# Nanobody substitutions against a DUF4288 domain

The target, a DUF4288 domain-containing protein from Pseudomonadota: MSGRYLLWAEVQQWKAKRTTMSNSWCYLLTRYGEEKGKPTRDEISAAIKELYEENLPGMTEGDYEEHGAGSLRYGYDDGPMYVLEITRHGTARLEEWADQDYEIELCPVKEAEALSQEKAALLWEHLAAGEIEAVRLYFQMP

The starting nanobody: DVQLQASGGGSVQAGGSLRLSCVASQNVSSFRVVGWYRQVPGSQRERVALIHRRFIIYAGSVEGRFTISRDNAKNSIYLQMNNLKPEDSAVYYCRAMEGPNYWGQGTQVTVSS

Folding the sequences together gives this model.
């Protein structure tokens, strides 16, 4: 059974609904601990590249494992927030919280494995744009 | 069941420092969230600092002055409080979440002018 990708029109309607909510925010934390607010597409691509293309001189496997993940957090000032972690091994974890204090989890953590570099970047781009339904859809696919 | 033992409170003059400790009865690496909260009588408990995975969040009033940390080898969670102000006076509670939330019993911090 194949998954369904979103049509451009569906994405635009979803975005319009979300513009009636409170202010949104987004933070990317790179594998090396650099935090970027409202990251651009290029910053997202660079952060994913760092995870998949481990080419720094002098770095050991242990060094990469110690810095083995990046994460992107998207939320609303007085609403839900979403955390999407992606590891150097291409695994992803999606957490959905009703609040900013990690008090009420909206659903069980969703996990996926074997993400290509292209797919991982796409998921972070979707989340950074507030497109949580597009991100959820990926975790529903076999 | 998880037990959390908070300590390190006390009285200090404004501008001073204190370090709060919270020892867990199990490995702190298993907790998805750890944090410190505070409460003044008559008010709701408020977040001071917390760690979720690699994200650390501080209340705006304490940012730059307080530092939360975790020591997995000692099963401990810490709050280093520098440049203390009278408005920091409260009972401080540690929090740990694996699925259910667990709370320490609290430790009193009193900052005099």
């Amino acid at each position: 059974m194949s998954g369904r990708y979103l049509l451009w029109a569906e994405v635009q309607q979803w975005k319009a609904k979300r513009t009636t909510m409170s202010n949104s925010w987004c933070y990317l934390l790179t594998r090396y601990g650099e935090e970027k607010g409202k990251p651009t597409r290029d910053e997202i691509s660079a952060a994913i590249k760092e995870l998949y293309e481990e080419n720094l001189p002098g770095m050991t496997e242990g060094d990469y494992e110690e810095h083995g993940a990046g994460s992107l957090r998207y939320g609303y000032d007085d609403g839900p927030m979403y955390v999407l972690e992606i590891t150097r091994h291409g695994t992803a974890r999606l957490e959905e919280w009703a609040d900013q204090d990690y008090e009420i989890e909206l659903c069980p953590v969703k996990e996926a494995e074997a993400l290509s570099q292209e797919k991982a970047a796409l998921l972070w781009e979707h989340l950074a744009a507030g497109e949580i339904e597009a991100v959820r859809l990926y975790f529903q696919m076999p | 069941d998880v037990q959390l033992q908070a300590s390190g409170g006390g009285s200090v003059q404004a501008g001073g420092s204190l370090r709060l400790s919270c020892v867990a009865s199990q490995n702190v690496s298993s907790f998805r969230v750890v944090g410190w909260y505070r409460q003044v009588p008559g008010s709701q408990r408020e977040r001071v600092a917390l760690i979720h995975r690699r994200f650390i969040i501080y209340a705006g009033s304490v940012e730059g002055r307080f530092t939360i940390s975790r020591d997995n080898a000692k099963n401990s969670i810490y709050l280093q409080m520098n440049n203390l102000k009278p408005e920091d006076s409260a009972v401080y509670y540690c929090r740990a979440m694996e699925g259910p939330n667990y709370w320490g019993q609290g430790t009193q911090v009193t900052v005099s002018s």

The site spans a set of target strands, where Leu29 and Val83 lie among the charged Arg73, Glu85, Arg93 and Glu95, and a target loop carrying Gln100, Asp101 and Tyr102. The nanobody meets it with its three binding loops (CDR1, CDR2 and CDR3) and part of its framework. Numbering is sequential along each chain and follows no antibody scheme.

All structures and binding outcomes here are predictions from modelling, not measurements. Each trial modifies the running best, initially the starting nanobody, and is compared with it.

## 1. His52Tyr

Might the His52Tyr variant be expected to bind the target more poorly?

Prediction: Yes, poorer binding is expected. In CDR2, His52 rests against target Val83 and hydrogen-bonds to target Glu95 and Tyr102. Tyrosine keeps the Glu95 bond and reaches target Trp97, but gives up Val83 and the bond to Tyr102. The larger ring may fit this space less well.

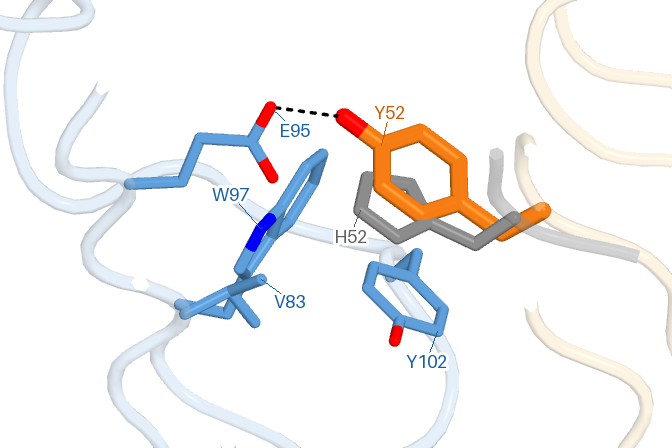
His52Tyr beside target Val83, Glu95, Trp97 and Tyr102, with the old side chain gray, the new one orange and target residues blue. Here and below, any dashes link polar atoms that lie close in one sampled model; the discussion ignores those that don't recur across predictions.

## 2. Arg53Tyr and Arg95Ile

Will Arg53Tyr with Arg95Ile let the binder engage the target more strongly?

Prediction: No, far less strongly. Binder Arg53, in CDR2, forms a salt bridge with target Glu85, while binder Arg95, in CDR3, hydrogen-bonds to the backbone of target Asp101 and Tyr102. The variant cannot be placed reliably on the target, and this trial cannot separate the two substitutions.

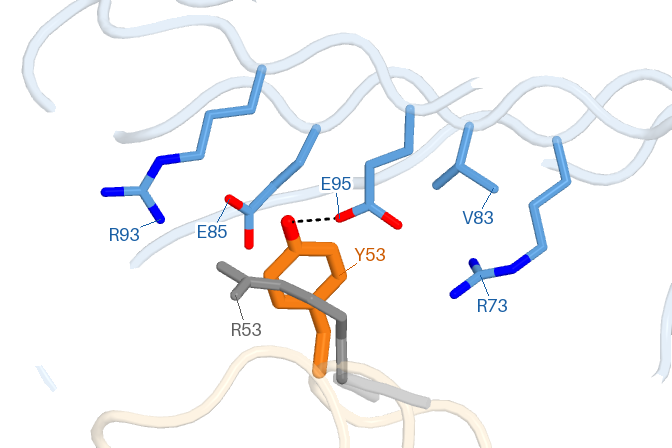
Arg53Tyr with target Arg73, Val83, Glu85, Arg93 and Glu95.

## 3. Arg32Asp

Could Arg32Asp boost binding to the target?

Prediction: No, binding likely stays level. Arg32, in CDR1, forms salt bridges with target Glu95 and Glu105 and lies against target Trp97, but also sits near the positive target Arg93. Aspartate makes no lasting contact. The binder repositions and its Arg54 pairs with target Glu85, which may offset the loss.

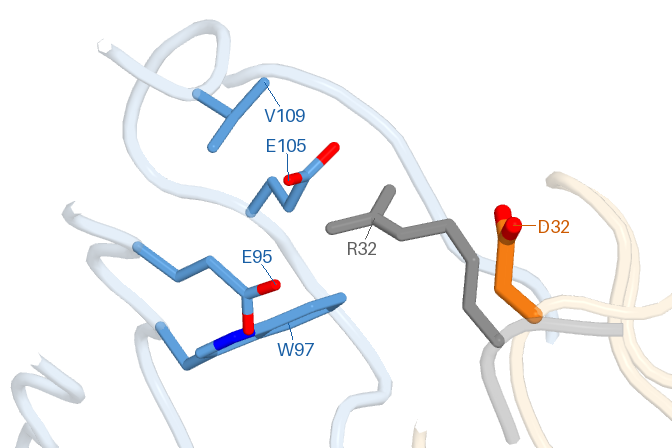
Arg32Asp with target Glu95, Trp97, Glu105 and Val109.

## 4. Arg95Trp

Is the Arg95Trp variant predicted to improve on the running best?

Prediction: No, it is a large step backward. The model finds no dependable binding arrangement. Arginine's flexible chain ends in a group rich in hydrogen-bond donors, well suited to the backbone oxygens of target Asp101 and Tyr102. A rigid tryptophan ring probably cannot reproduce that hold.

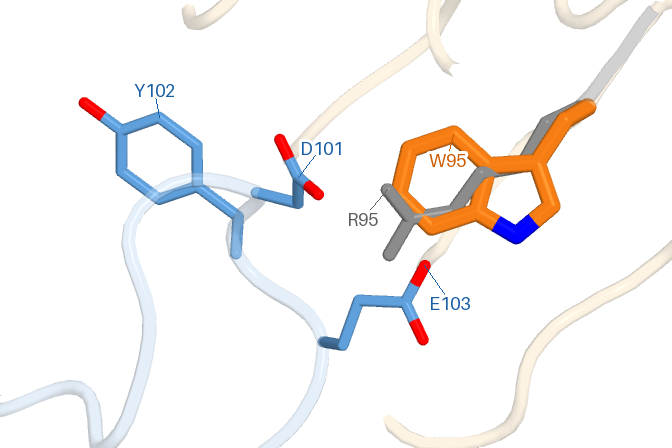
Arg95Trp laid onto the earlier design's pose, with target Asp101, Tyr102 and Glu103.

## 5. Phe55Arg and Met97Gly

Assume Phe55Arg and Met97Gly are introduced. Is binding predicted to drop?

Prediction: Yes, it is predicted to drop. Phe55, in CDR2, covers target Leu29, Ser71 and Arg73. As the binder shifts, Arg55 keeps Leu29 and forms salt bridges with target Glu85 and Glu95. In CDR3, Met97 touches target Trp97, whereas glycine holds nothing. The new charge pairs apparently fail to repay the lost packing, though either substitution could be responsible.

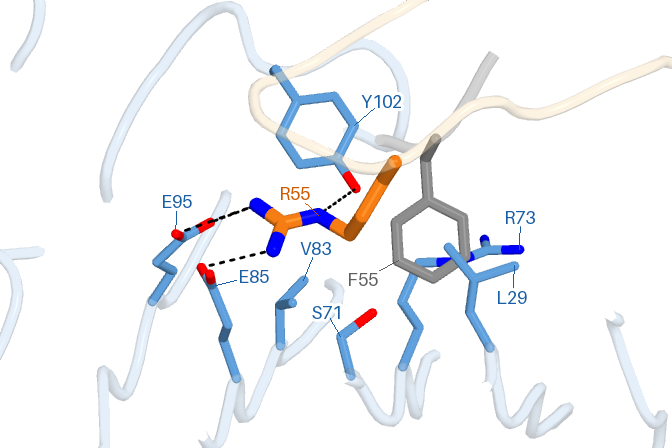
Phe55Arg with target Leu29, Ser71, Arg73, Val83, Glu85, Glu95 and Tyr102.

## 6. Leu50Tyr and Arg53Leu

Might a variant with Leu50Tyr and Arg53Leu be expected to bind more poorly?

Prediction: Yes, weaker binding is expected. In CDR2, Tyr50 keeps leucine's contact with target Tyr102 and adds a hydrogen bond to the backbone of target Gln100. Leu53 touches target Glu85 but cannot form arginine's salt bridge. Setting a nonpolar group against that acid is a plausible cost, although neither substitution is tested alone.

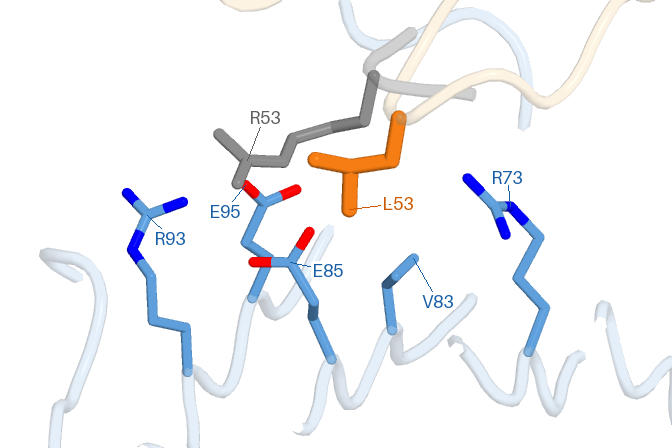
Arg53Leu with target Arg73, Val83, Glu85, Arg93 and Glu95.

## 7. Arg95Met

Will Arg95Met let the binder engage the target more strongly?

Prediction: No, much less strongly. Again the complex cannot be modelled with confidence. Methionine is long and flexible like arginine, but its side chain offers no hydrogen-bond donor to the backbone of target Asp101 and Tyr102. Together with the tryptophan and isoleucine variants, this suggests that arginine's charged tip is what matters.

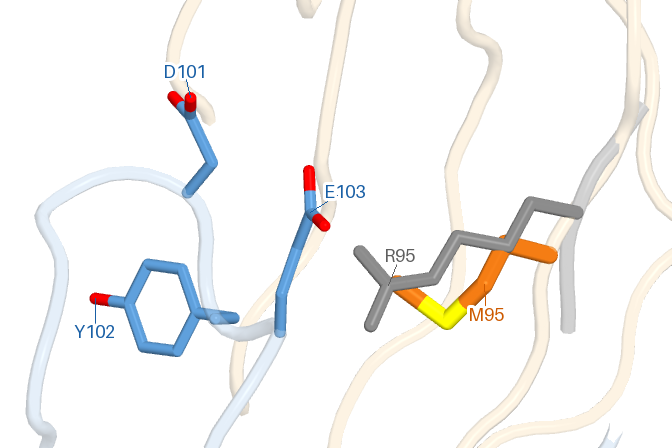
Arg95Met with target Asp101, Tyr102 and Glu103.

## 8. Val33Gln

Could Val33Gln strengthen the binder's hold on the target?

Prediction: No, it likely reduces binding. Val33, in CDR1, sits against target Tyr102. Glutamine trades that packing for a hydrogen bond to the same residue's backbone, and binder Arg32 loses touch with target Trp97. A compact nonpolar side chain seems the better partner for this tyrosine.

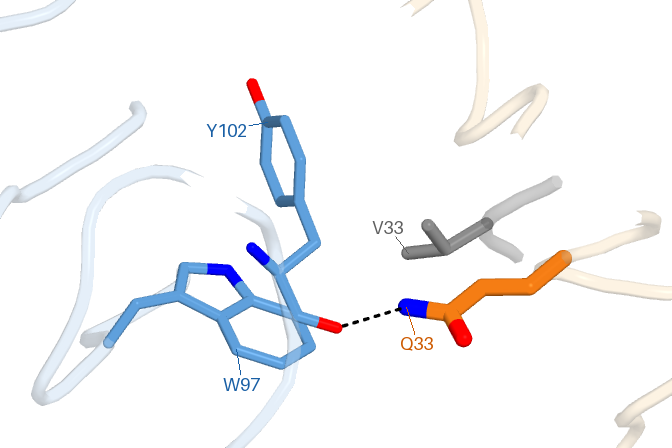
Val33Gln with target Trp97 and Tyr102.

## 9. Arg54Lys

Is the Arg54Lys variant predicted to be an improvement on the running best?

Prediction: No, a step backward. Arg54, in CDR2, lies along target Leu29 and Arg31 and hydrogen-bonds to the backbone of target Thr30, Arg31 and Ala69. Lysine bonds to the backbone of target Glu66 instead. Keeping the positive charge does not preserve the contacts, and their loss may account for the drop in this design.

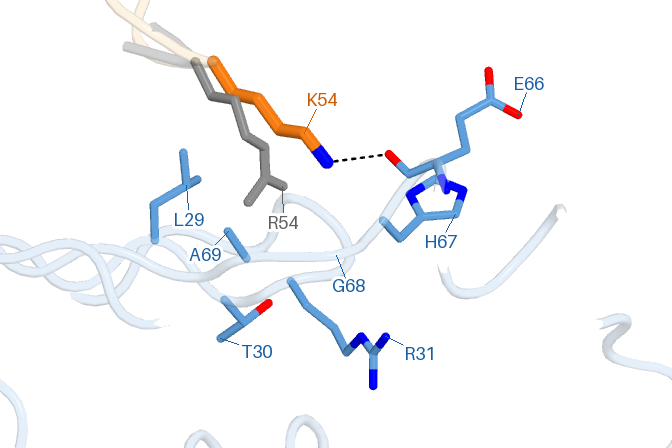
Arg54Lys with target Leu29, Thr30, Arg31, Glu66 and Ala69.

## 10. Phe55Met and Met97Lys

Assume Phe55Met and Met97Lys are introduced. Is binding predicted to drop?

Prediction: No, it is predicted to rise. Met55 keeps phenylalanine's contacts and adds target Val83. Lys97 leaves methionine's partner, target Trp97, to lie along target Tyr102 and Glu103, hydrogen-bonding to the latter's backbone. Binder Arg95 also gains a salt bridge with Glu103. A firmer hold on this acidic loop may explain the gain, but the credit belongs to the pair. Both substitutions enter the running best.

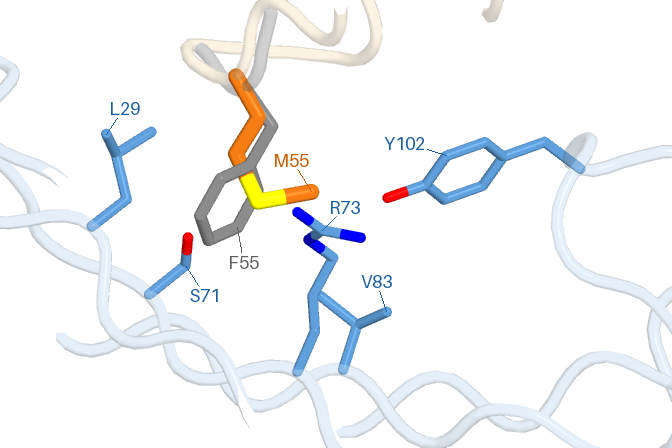
Phe55Met with target Leu29, Ser71, Arg73, Val83 and Tyr102, the old binder laid onto the new pose.

## 11. Lys97Gly

Might the Lys97Gly variant be expected to bind more poorly?

Prediction: Yes, poorer binding is expected. Glycine gives up lysine's contacts with target Tyr102 and Glu103. The binder moves, and its Arg95 switches its salt bridge from target Glu103 to Asp101. This suggests that the lysine side chain contributes, although it does not directly compare lysine with the original methionine.

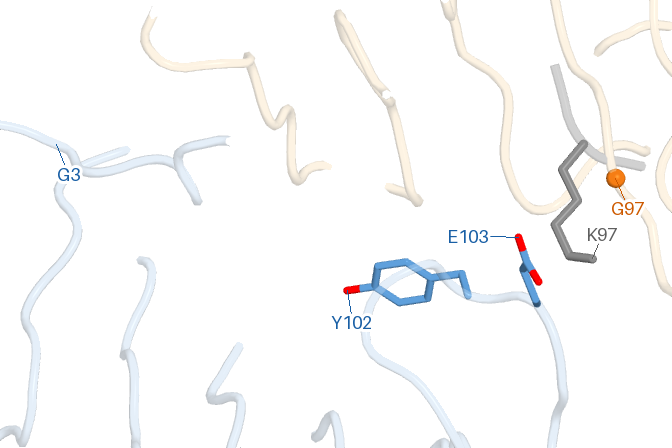
Lys97Gly with target Gly3, Tyr102 and Glu103.

## 12. Ile57Arg

Will Ile57Arg let the binder engage the target more strongly?

Prediction: Yes, more strongly. Ile57, in CDR2, leans on target Arg73, whereas arginine only grazes target Gln100. Its own contacts do not explain the gain. The benefit may be indirect: the binder settles differently, and its His52 gains hydrogen bonds to target Arg73 and contact with target Val83. Arg57 is carried forward.

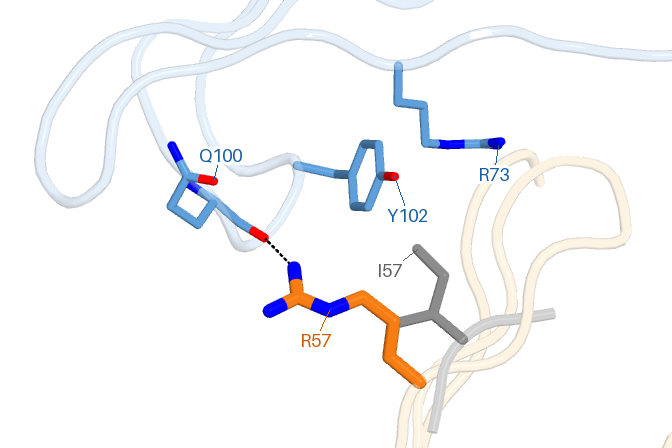
Ile57Arg with target Arg73, Gln100 and Tyr102.

## 13. His52Asp

Could His52Asp boost binding to the target?

Prediction: No, it likely reduces binding sharply. His52 now links target Arg73 and Glu95 through hydrogen bonds while nestling against target Val83 and Tyr102. Aspartate forms a salt bridge with Arg73 but loses Glu95 and Val83, and its negative charge probably sits badly near Glu95. Like tyrosine, it fails to match histidine's combination of shape and hydrogen bonding.

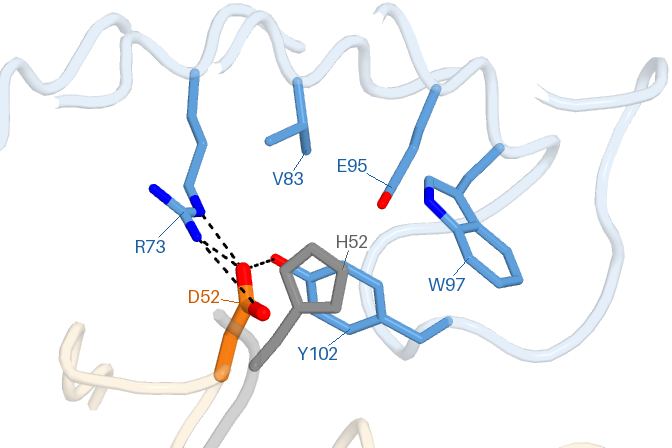
His52Asp with target Arg73, Val83, Glu95, Trp97 and Tyr102.

## 14. Met55Phe

Is the Met55Phe variant predicted to improve on the running best?

Prediction: Yes, an improvement. Met55 by now touches target Tyr27, Leu29, Glu35 and Arg73. The restored phenylalanine keeps all but Leu29, which binder Arg54 takes up along with a bond to the backbone of target Thr30. A flat aromatic ring plausibly suits Tyr27 and the positive Arg73. Phe55 is kept, and the result hints that Lys97 drove the gain in trial 10, though the surroundings have since changed.

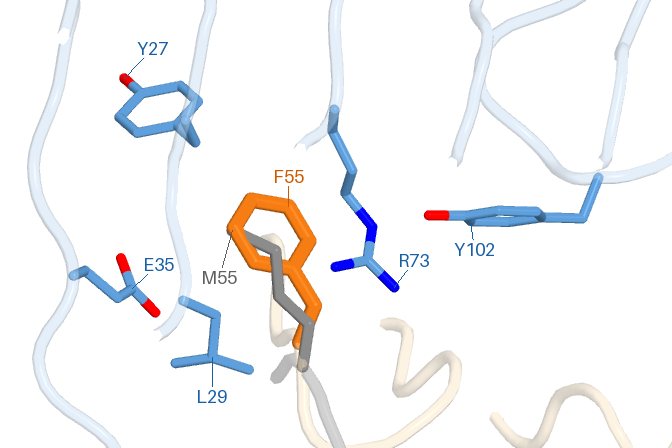
Met55Phe with target Tyr27, Leu29, Glu35, Arg73 and Tyr102.

## 15. Arg53Lys

Assume Arg53Lys is introduced. Is binding predicted to drop?

Prediction: No, it is predicted to stay level. Lysine preserves arginine's salt bridge with target Glu85, adds another with target Glu95, and remains near the positive target Arg93. Either basic side chain appears to serve here. The running best keeps Arg53.

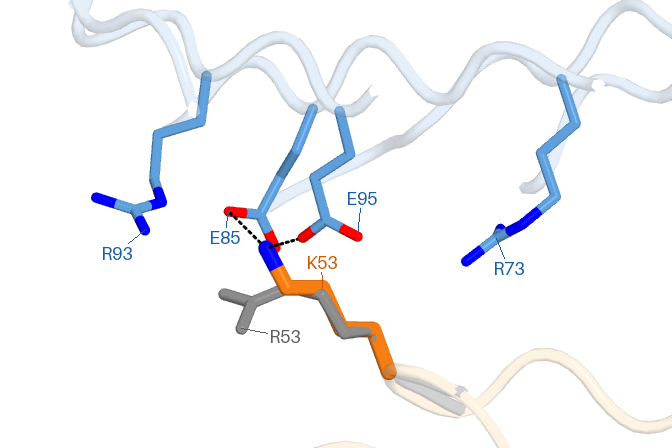
Arg53Lys with target Arg73, Glu85, Arg93 and Glu95.

## 16. Arg32His

Might the Arg32His variant be expected to bind more poorly?

Prediction: No, binding should be similar. Histidine drops arginine's contacts with target Glu95, Trp97 and Glu105 and makes no persistent ones of its own. As with aspartate, the cost is negligible, perhaps because repulsion from target Arg93 offsets what arginine's salt bridges provide. Arg32 stays.

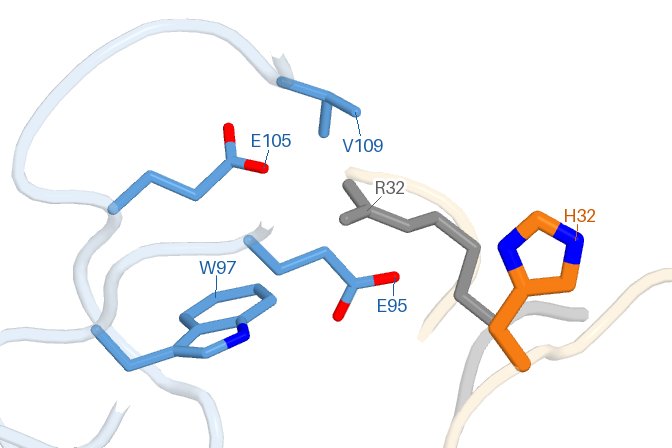
Arg32His with target Glu95, Trp97, Glu105 and Val109.

## 17. Arg54Gln

Will Arg54Gln let the binder engage the target more strongly?

Prediction: No, about as strongly. Arg54 touches target Leu29 and bonds to the backbone of target Thr30 and Ala69, while glutamine merely brushes target Leu29 and Glu66. The contacts do not explain why this is tolerated when lysine was not, though the two were tried in different designs. Arg54 is retained.

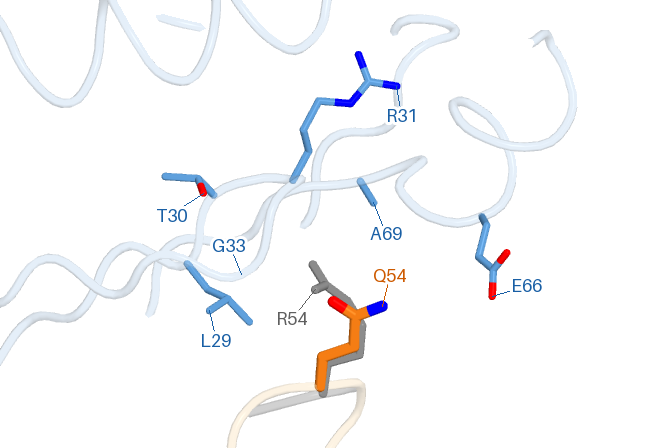
Arg54Gln with target Leu29, Thr30, Arg31, Gly33, Glu66 and Ala69.

## 18. Arg57Tyr

Could Arg57Tyr boost binding to the target?

Prediction: No, it likely reduces binding. Arg57 only skims target Trp25 and Gln100, and tyrosine finds no stable partner. Elsewhere, binder Leu50 loses target Asp101, and binder Arg54 loses target Leu29 and Thr30. As with isoleucine, the difference may lie in how the rest of CDR2 is seated.

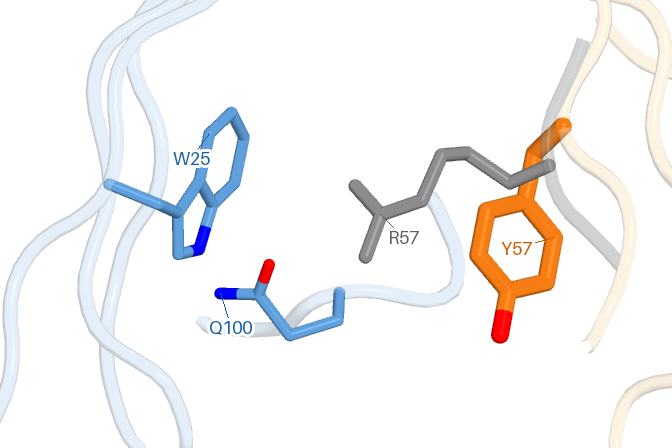
Arg57Tyr with target Trp25 and Gln100.

## What this target wants from a binder

The best design overall comes from trial 14. It differs from the start by Ile57Arg and Met97Lys, has a confidently modelled interface, and is predicted to bind far better.

Its sequence: DVQLQASGGGSVQAGGSLRLSCVASQNVSSFRVVGWYRQVPGSQRERVALIHRRFIRYAGSVEGRFTISRDNAKNSIYLQMNNLKPEDSAVYYCRAKEGPNYWGQGTQVTVSS

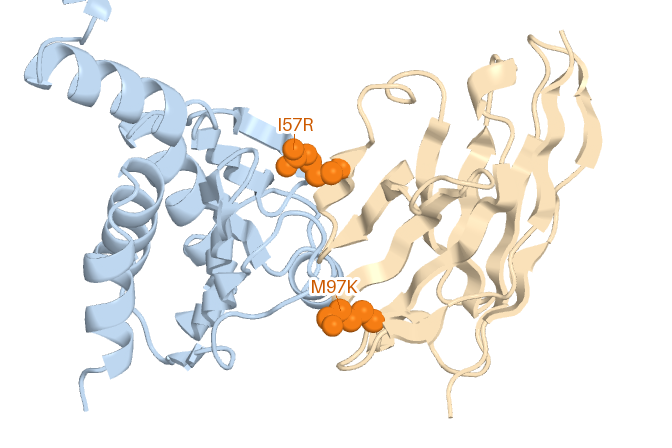
The final complex, with the target pale blue, the binder pale orange and side chains that differ from the start shown as orange spheres.

The predictions favor a binder that holds both the target's Asp101–Glu103 loop and the neighboring strands. At the loop, they favor binder Arg95 for backbone hydrogen bonds and a salt bridge to target Glu103, with binder Lys97 and the small, nonpolar Val33 against target Tyr102.

On the strands, they favor binder His52 between target Arg73 and Glu95, an aromatic Phe55 against target Tyr27 and Arg73, and probably a basic residue at binder position 53 facing target Glu85. Binder Arg57 is preferred despite little direct contact. Binder position 32 is tolerant, while position 54 accepts glutamine in one design but not lysine in another.

The predictions argue most strongly against a hydrophobic residue at binder position 95 or aspartate at 52, and also against tyrosine at 52 or 57, glutamine at 33 and glycine at 97. A new salt bridge or hydrogen bond is not enough when it displaces contacts that already suit the target.